The target was a DUF4468 domain-containing protein from Candidatus Parvarchaeota, possibly a single domain of it. The site lay mainly on its β-strands, where hydrophobic side chains sat among polar and charged ones.

Target sequence: MEIIPMGNTTVQYEGVIDDQKFYNFLRNLFISAGYSVKETNYIQFSGANYVIKWLAMKVIDDYMAYRITVNLDYRHLEEVMAVKEGKQVKTKKGTVQVQLVSDIMVDYLNKWTKGVSKLVRPIYDKMNEEVLSQRKTAFESDVESIKNSIQANFNQ

Starting design, a 67-residue minibinder: DDDREERRRRRLLELQDRVLRERGLELDERVSVRVRAKDDGSVVLVHTYFDDDDREVRGVDPFPPPD

Predicted complex (target, then binder):
């Protein structure tokens, strides 16, 4: 299995935030874009500071998959009172940072590492260079769309 | 203050990295780790992975407060 690094981008917001609501928004955003999501790490540094890491995977075929590593970092969260629809409600304010690290996974099932398949793999890759280029472009579009949706959510 | 919080974050990340390295684990779709620092300075690390029979295994690693 090989990994083709594609990018590393970050979106940050400081202000009033419902951390649970944002977590659910972000998870649904990836699912709606066709990714399966698994939380692989949760670190609570204090009641006001914690990090969540996901692996988001989108299978393209038996040979390639897209992977987005998501780092969701909440800092300096504190409870505040806000007015929503004329009523005081408890919410939070602080900082959230979302880091997206994008990779293309090649031979993620490890089927091309041994035997005759290993010998023919360079020829197979050469014959499919156009497909790889198209998949890189599609993946970059996925990541840009996700990034823009996160930014739009913060601008609301 | 921000410097103290940043040192705490680095210490917990280093602790997690050490535990994963000692167990030969890496964070991936089959391995997960949760770390919680308590008010007394103690730390609890919970990890999950899959064994050779594809059974999910869960371990708990407590660390007492520093002296």
């Amino acid at each position: 299995m090989e990994i083709i690094p594609m990018g590393n981008t970050t979106v940050q917001y400081e202000g009033v935030i419902d951390d649970q609501k944002f977590y659910n928004f972000l998870r649904n955003l990836f699912i709606s874009a066709g990714y399966s999501v698994k939380e692989t790490n949760y670190i609570q540094f204090s009641g006001a500071n914690y990090v969540i890491k996901w692996l988001a995977m989108k299978v393209i075929d038996d040979y390639m998959a897209y992977r987005i590593t998501v780092n969701l970092d909440y800092r300096h969260l504190e409870e505040v009172m806000a007015v929503k629809e004329g009523k005081q409600v408890k919410t939070k304010k602080g900082t959230v940072q979302v880091q997206l690290v994008s990779d293309i996974m090649v031979d993620y099932l490890n089927k091309w590492t041994k035997g005759v398949s290993k010998l023919v793999r360079p020829i197979y890759d050469k014959m499919n260079e156009e497909v790889l280029s198209q998949r890189k472009t599609a993946f970059e579009s996925d990541v840009e769309s996700i990034k823009n949706s996160i930014q739009a959510n913060f601008n609301q | 203050d921000d410097d103290r919080e940043e040192r705490r974050r680095r210490r917990l990340l280093e602790l997690q990295d050490r535990v994963l390295r000692e167990r030969g684990l890496e964070l991936d779709e089959r391995v997960s780790v949760r770390v919680r620092a308590k008010d007394d300075g103690s730390v609890v690390l919970v990890h999950t992975y899959f064994d050779d029979d594809d059974r999910e295994v869960r371990g708990v690693d407590p660390f007492p407060p520093p002296d």

The binder's first strand paired with the target backbone at Thr40, Tyr42 and Gln44, while its first helix lay against the target's Phe45 and Arg75. Nothing was measured in a laboratory: all structures were computed, and each outcome was judged from a predicted interface score. Each candidate carried one replacement and was compared with the parent sequence, the best design up to that point.

K38R was predicted to be very harmful. The binder's Lys38, on the first strand, had no steady contact with the target, yet with arginine the complex could not be modelled confidently. The charge was unchanged, and the contacts offered no explanation.

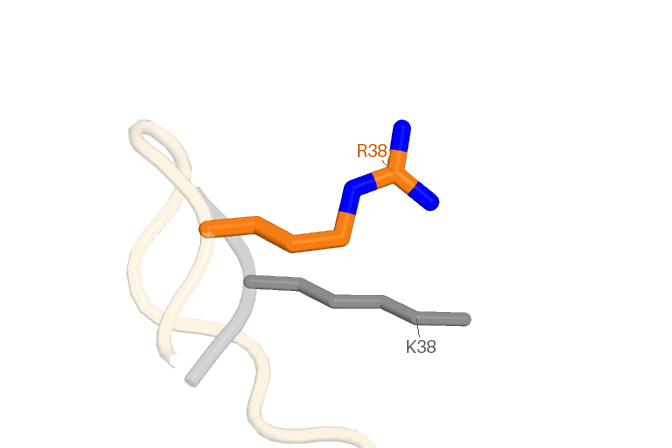
The K38R replacement, with no target residue near enough to draw; close-ups show the old side chain in gray, the new in orange and target residues in blue. Only one of the repeated predictions is pictured each time, with dashes for its possible hydrogen bonds; the description keeps to bonds found in a majority of the models.

With V31T, the modelled interface improved. Valine and threonine alike only grazed the target's Lys38 and Thr40 from a binder loop. Threonine keeps valine's branched shape and adds a hydroxyl, which may suit these polar surroundings, although no new contact appeared. This candidate became the parent sequence.

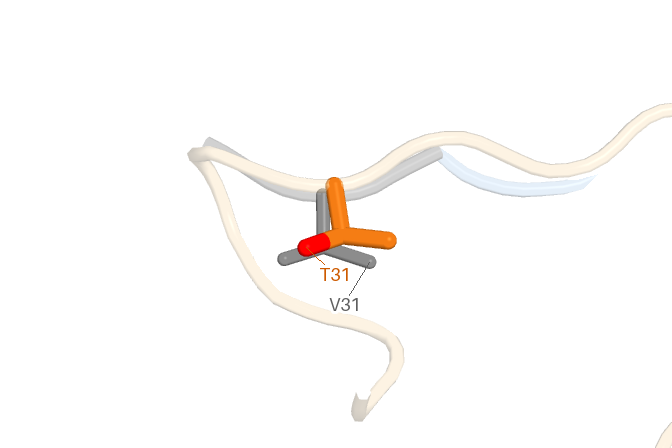
The V31T replacement, with no target residue within drawing range.

D28I was far inferior by the score. The binder's Asp28 had only brushed the target's Thr40 and Leu55, but isoleucine left the binder without a reliable placement. Aspartate often stabilizes turns, so the loop's own shape may have suffered.

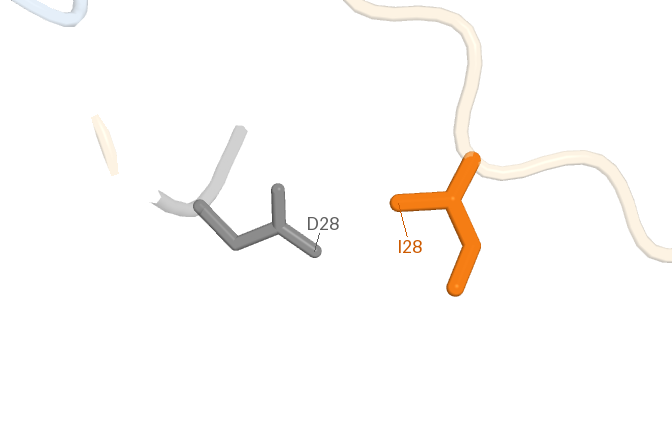
D28I laid onto the parent's pose, with no target residue close enough to show.

The modelled interface deteriorated sharply with Q16L. Gln16, on the binder's first helix, had formed a hydrogen bond with the target's Asn41. Leucine cannot make that bond, a plausible reason why no convincing complex emerged.

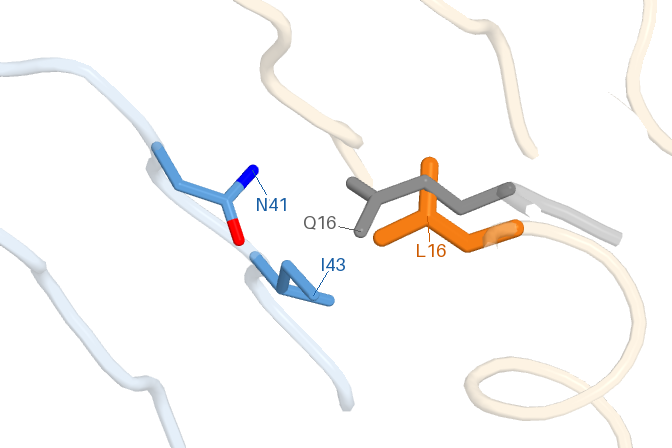
Q16L laid onto the parent's pose, beside the target's Asn41 and Ile43.

E6I was predicted to do serious harm. Glu6, on the same helix, had made a salt bridge with the target's Arg75. Isoleucine removed the complementary charge, which probably contributed to the binder's position becoming uncertain.

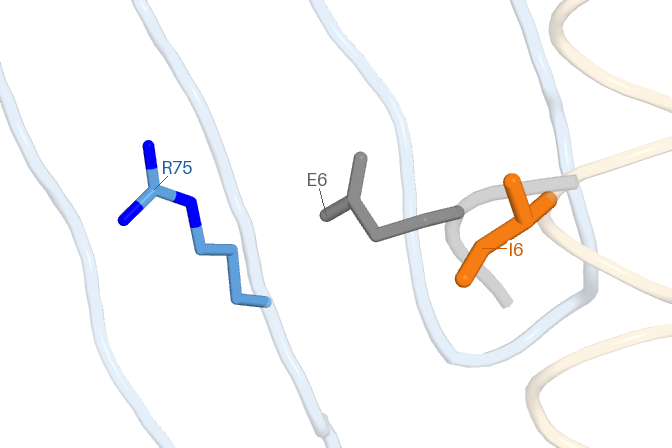
The E6I replacement and the target's Arg75.

V35I was predicted to be harmless, scoring about level with the parent sequence. Both side chains packed against the target's Ile43, and the binder strand kept its backbone hydrogen bonds to Tyr42 and Gln44. The binder's Leu12 also reached Ile43, without evident benefit, and valine was retained.

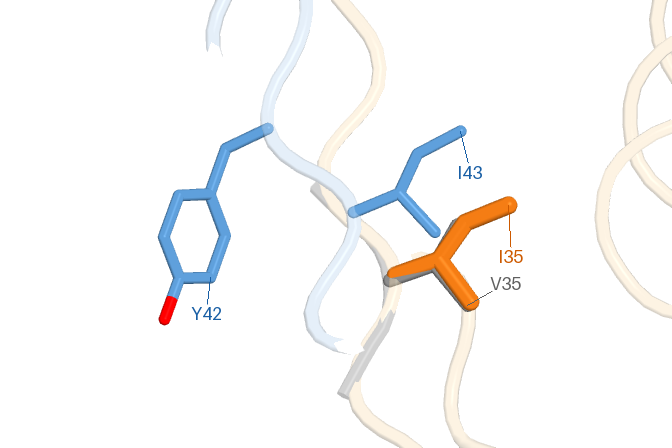
The V35I replacement with the target's Tyr42 and Ile43.

L12F was inferior by the score. Leu12, on the binder's helix, had rested against the target's Phe45; phenylalanine touched Ile43 as well, and so did the binder's Gln16. More contact did not mean a better fit, perhaps because the rigid ring sat less comfortably between helix and sheet.

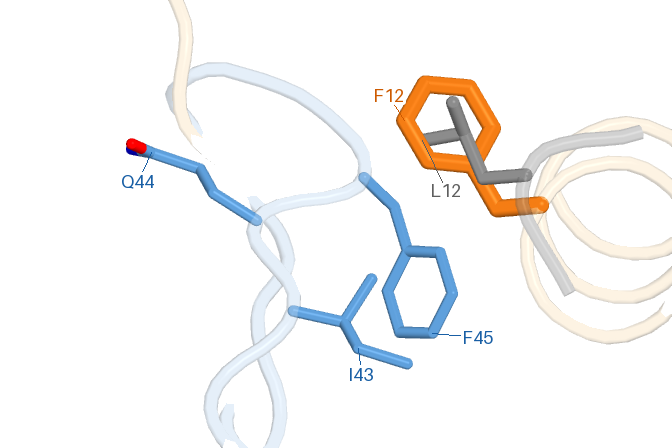
The L12F replacement with the target's Ile43, Gln44 and Phe45.

R34E made the modelled interface deteriorate severely. From the binder's first strand, Arg34 had formed a salt bridge with the target's Glu39 and lain against Tyr42. Glutamate would set like charges side by side, a likely reason why the candidate had no dependable binding arrangement.

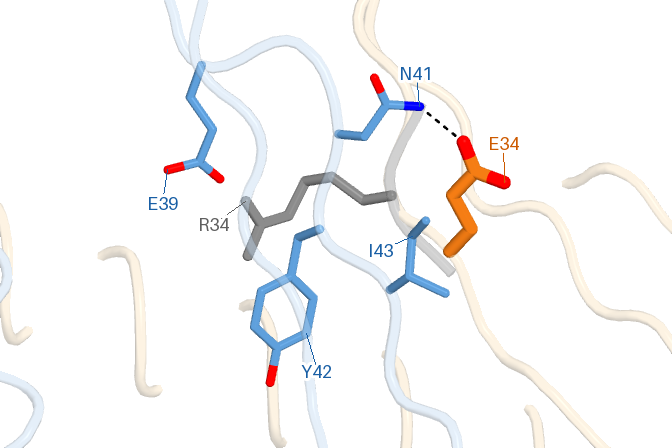
The R34E replacement with the target's Glu39, Asn41, Tyr42 and Ile43.

A37E, too, was predicted to be highly harmful. The binder's Ala37 had paired with the target backbone at Gln44 and tucked its methyl group against Phe45. With glutamate, no trustworthy complex was obtained, suggesting that a longer, charged side chain did not fit beside the ring.

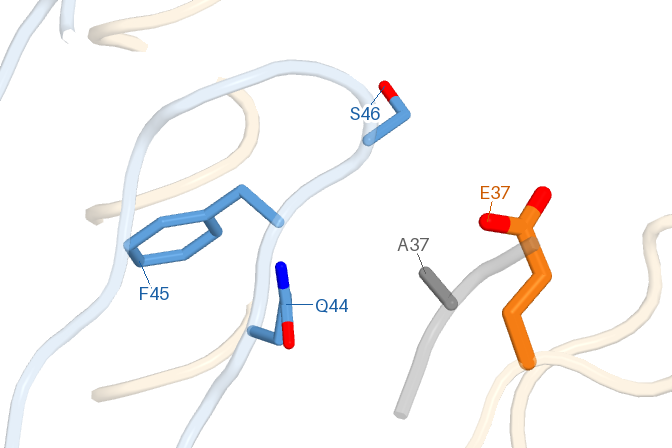
The A37E replacement with the target's Gln44, Phe45 and Ser46.

Q16F was markedly inferior by the score. Like leucine, phenylalanine could not reproduce the hydrogen bond from the binder's Gln16 to the target's Asn41, and the placement was again doubtful. The similar results for aliphatic and aromatic residues pointed to a need for polarity here.

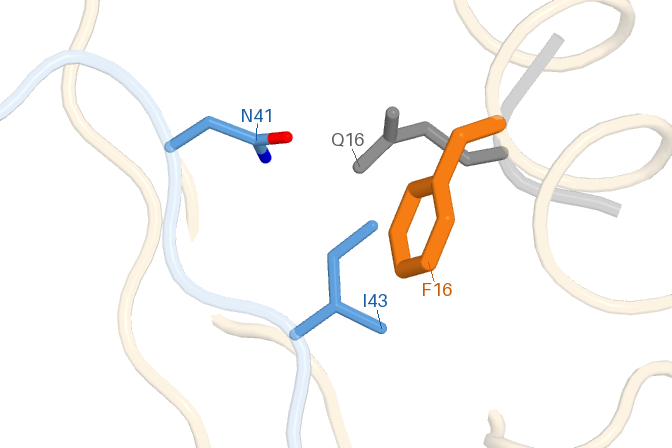
Q16F laid onto the parent's pose, beside the target's Asn41 and Ile43.

With T31K, the modelled interface deteriorated greatly. The light contact of the binder's Thr31 with the target's Lys38 and Thr40 gave way to an unreliable complex. Repulsion between the lysines was one possible cause, consistent with compact, uncharged valine and threonine both being accommodated.

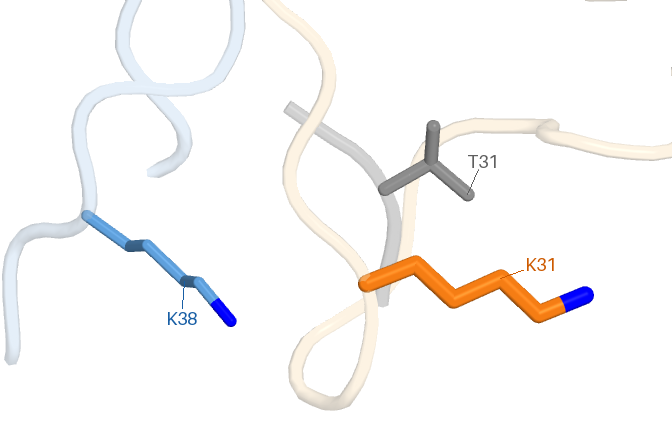
The T31K replacement and the target's Lys38.

L27M was predicted to be strongly harmful. Leu27, in a binder loop, had packed against the target's Asn41, whereas the methionine candidate could not be placed with confidence. Both residues are hydrophobic, so leucine's branched, less flexible shape may have mattered.

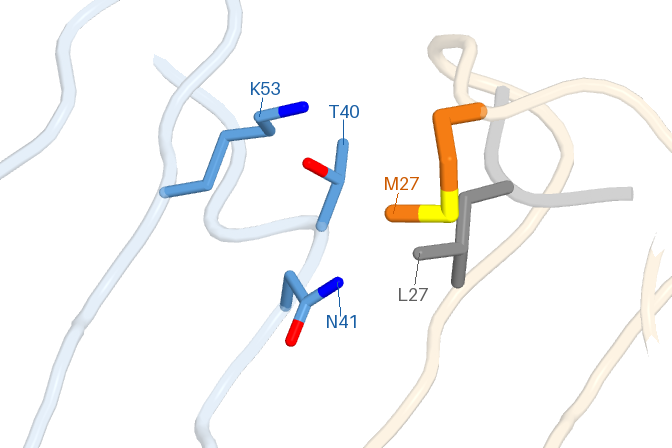
The L27M replacement with the target's Thr40, Asn41 and Lys53.

P62E was far superior by the score. Neither proline nor glutamate, on the binder's third strand, touched the target steadily. Elsewhere, the binder's Leu12 gained packing against the target's Ile43 and Leu27 against Thr40, while Arg36 lost its hydrogen bond to Gln44. Proline lacks the backbone NH used in strand pairing, so its removal may have steadied the binder's sheet and helped indirectly. The replacement joined V31T in the parent sequence.

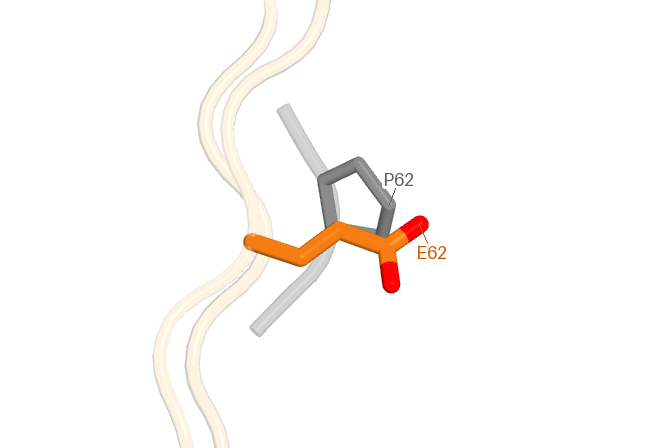
The P62E replacement, with no target residue near enough to draw.

R9L was predicted to be helpful. On the binder's helix, Arg9 had packed against the target's Phe45 and Arg75 and formed a salt bridge with Asp73, but it also brought its positive charge close to that of Arg75. Leucine packed against Ile43 and Phe45 instead.

Nearby, the binder's Asp2 gained a hydrogen bond to the target's His76, while Glu5 came to rest on Phe45 and exchanged its hydrogen bond with Asn49 for one with Ser46. Hydrophobic packing, perhaps aided by relief of repulsion, seemed to outweigh the lost salt bridge. This candidate became the parent sequence.

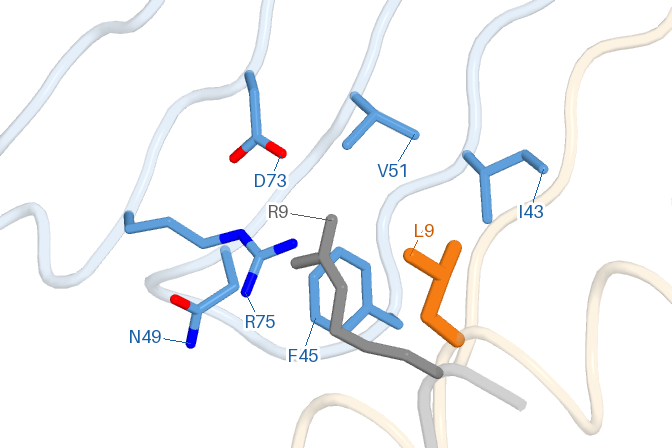
The R9L replacement with the target's Ile43, Phe45, Asn49, Val51, Asp73 and Arg75.

The modelled interface deteriorated with L9E. Glutamate still touched the target's Phe45 and made a salt bridge with Arg75, but lost leucine's contact with Ile43. The binder's Asp2 and Glu5 gave up their new contacts, and Glu5 bonded to the target's Asn49 again. Since leucine surpassed residues of either charge, position 9 appeared to reward hydrophobic packing over ion pairing.

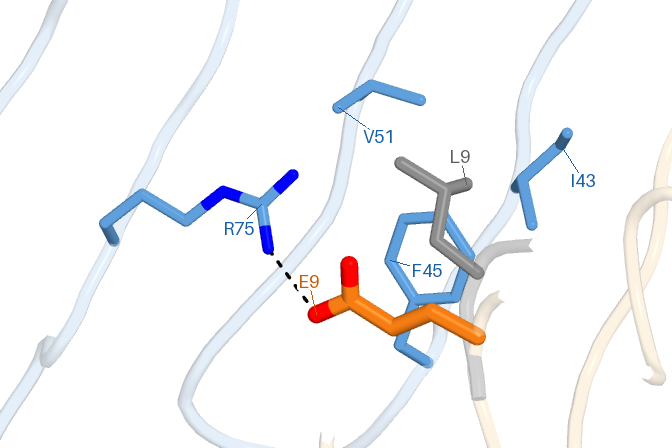
The L9E replacement with the target's Ile43, Phe45, Val51 and Arg75.

V35W was much inferior by the score. Tryptophan preserved valine's backbone bonds to the target's Tyr42 and Gln44 and its contact with Ile43. However, the binder's Glu5, Arg36 and Ala37 lost their packing against the target's Asn49, Gln44 and Phe45, respectively. The bulky ring probably pushed the neighboring surfaces apart.

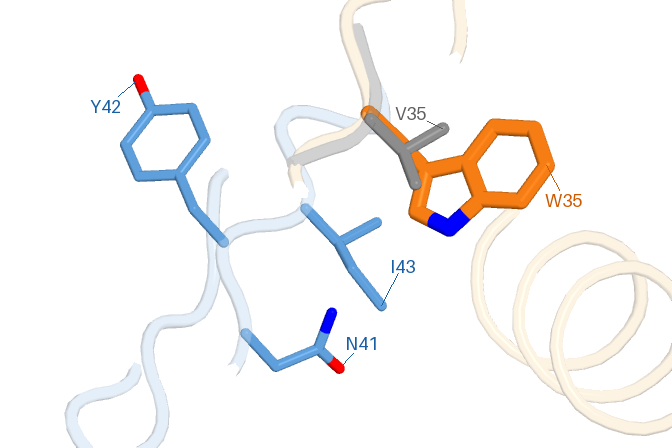
The V35W replacement with the target's Asn41, Tyr42 and Ile43.

V35I, now in a parent sequence carrying P62E and R9L, was again predicted to be harmless. Strand pairing and packing against the target's Ile43 were unchanged. The position apparently had room for an extra methylene group but gained nothing from it, and valine stayed.

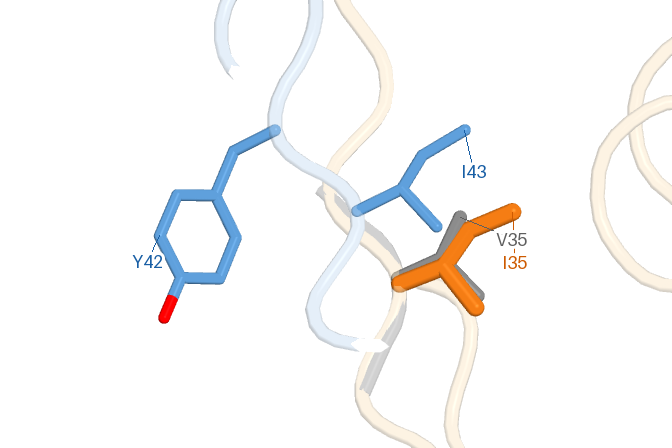
V35I in the updated parent sequence, with the target's Tyr42 and Ile43.

R8K left the modelled interface about as good as before. Lysine, like arginine, lay against the target's Phe45 from the binder's helix, presumably through its hydrocarbon stem. The binder's Glu5 switched from packing on the target's Asn49 to hydrogen bonding with it, and Leu27 lost contact with Thr40. Arginine was kept.

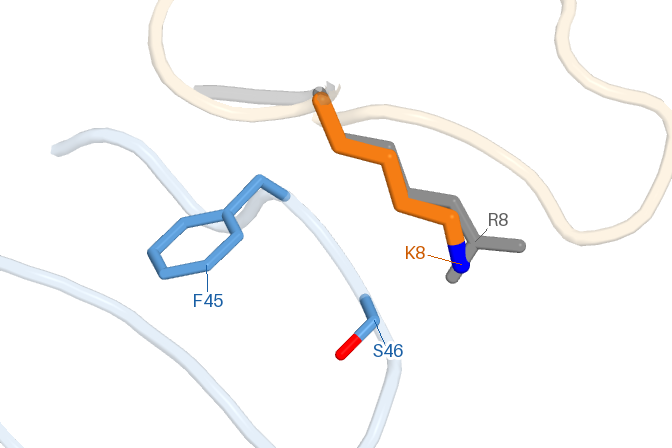
The R8K replacement with the target's Phe45 and Ser46.

The best design overall combined V31T, P62E and R9L. It was far superior to the starting design by the score, and its interface was predicted with confidence.

Final sequence: DDDREERRLRRLLELQDRVLRERGLELDERTSVRVRAKDDGSVVLVHTYFDDDDREVRGVDEFPPPD

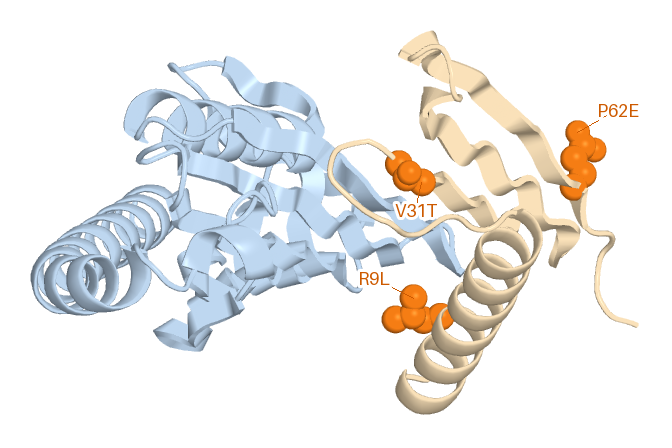
The final complex, with the target in pale blue, the binder in pale orange and side chains that differ from the start as orange spheres.

For this target, the predictions favored a binder strand paired through positions 33, 35 and 37 with the target backbone at Thr40, Tyr42 and Gln44, and a helix covering the target's Ile43 and Phe45. That hydrophobic patch was best served by modest side chains: leucine at binder positions 9 and 12, valine or isoleucine at 35 and alanine at 37, with arginine or lysine alongside at 8. Around it, the models preferred matched polar partners, with the binder's Glu6 facing the target's Arg75, Gln16 facing Asn41 and Arg34 facing Glu39.

Within the binder, the predictions also favored loop residues Leu27, Asp28 and Thr31, along with lysine over arginine at 38 and glutamate over proline at 62, although the last two made no steady target contact. They argued against aromatic bulk at 12 or 35, charge at 9, glutamate at 34 or 37, lysine at 31, and hydrophobic replacements at 6, 16 or 28.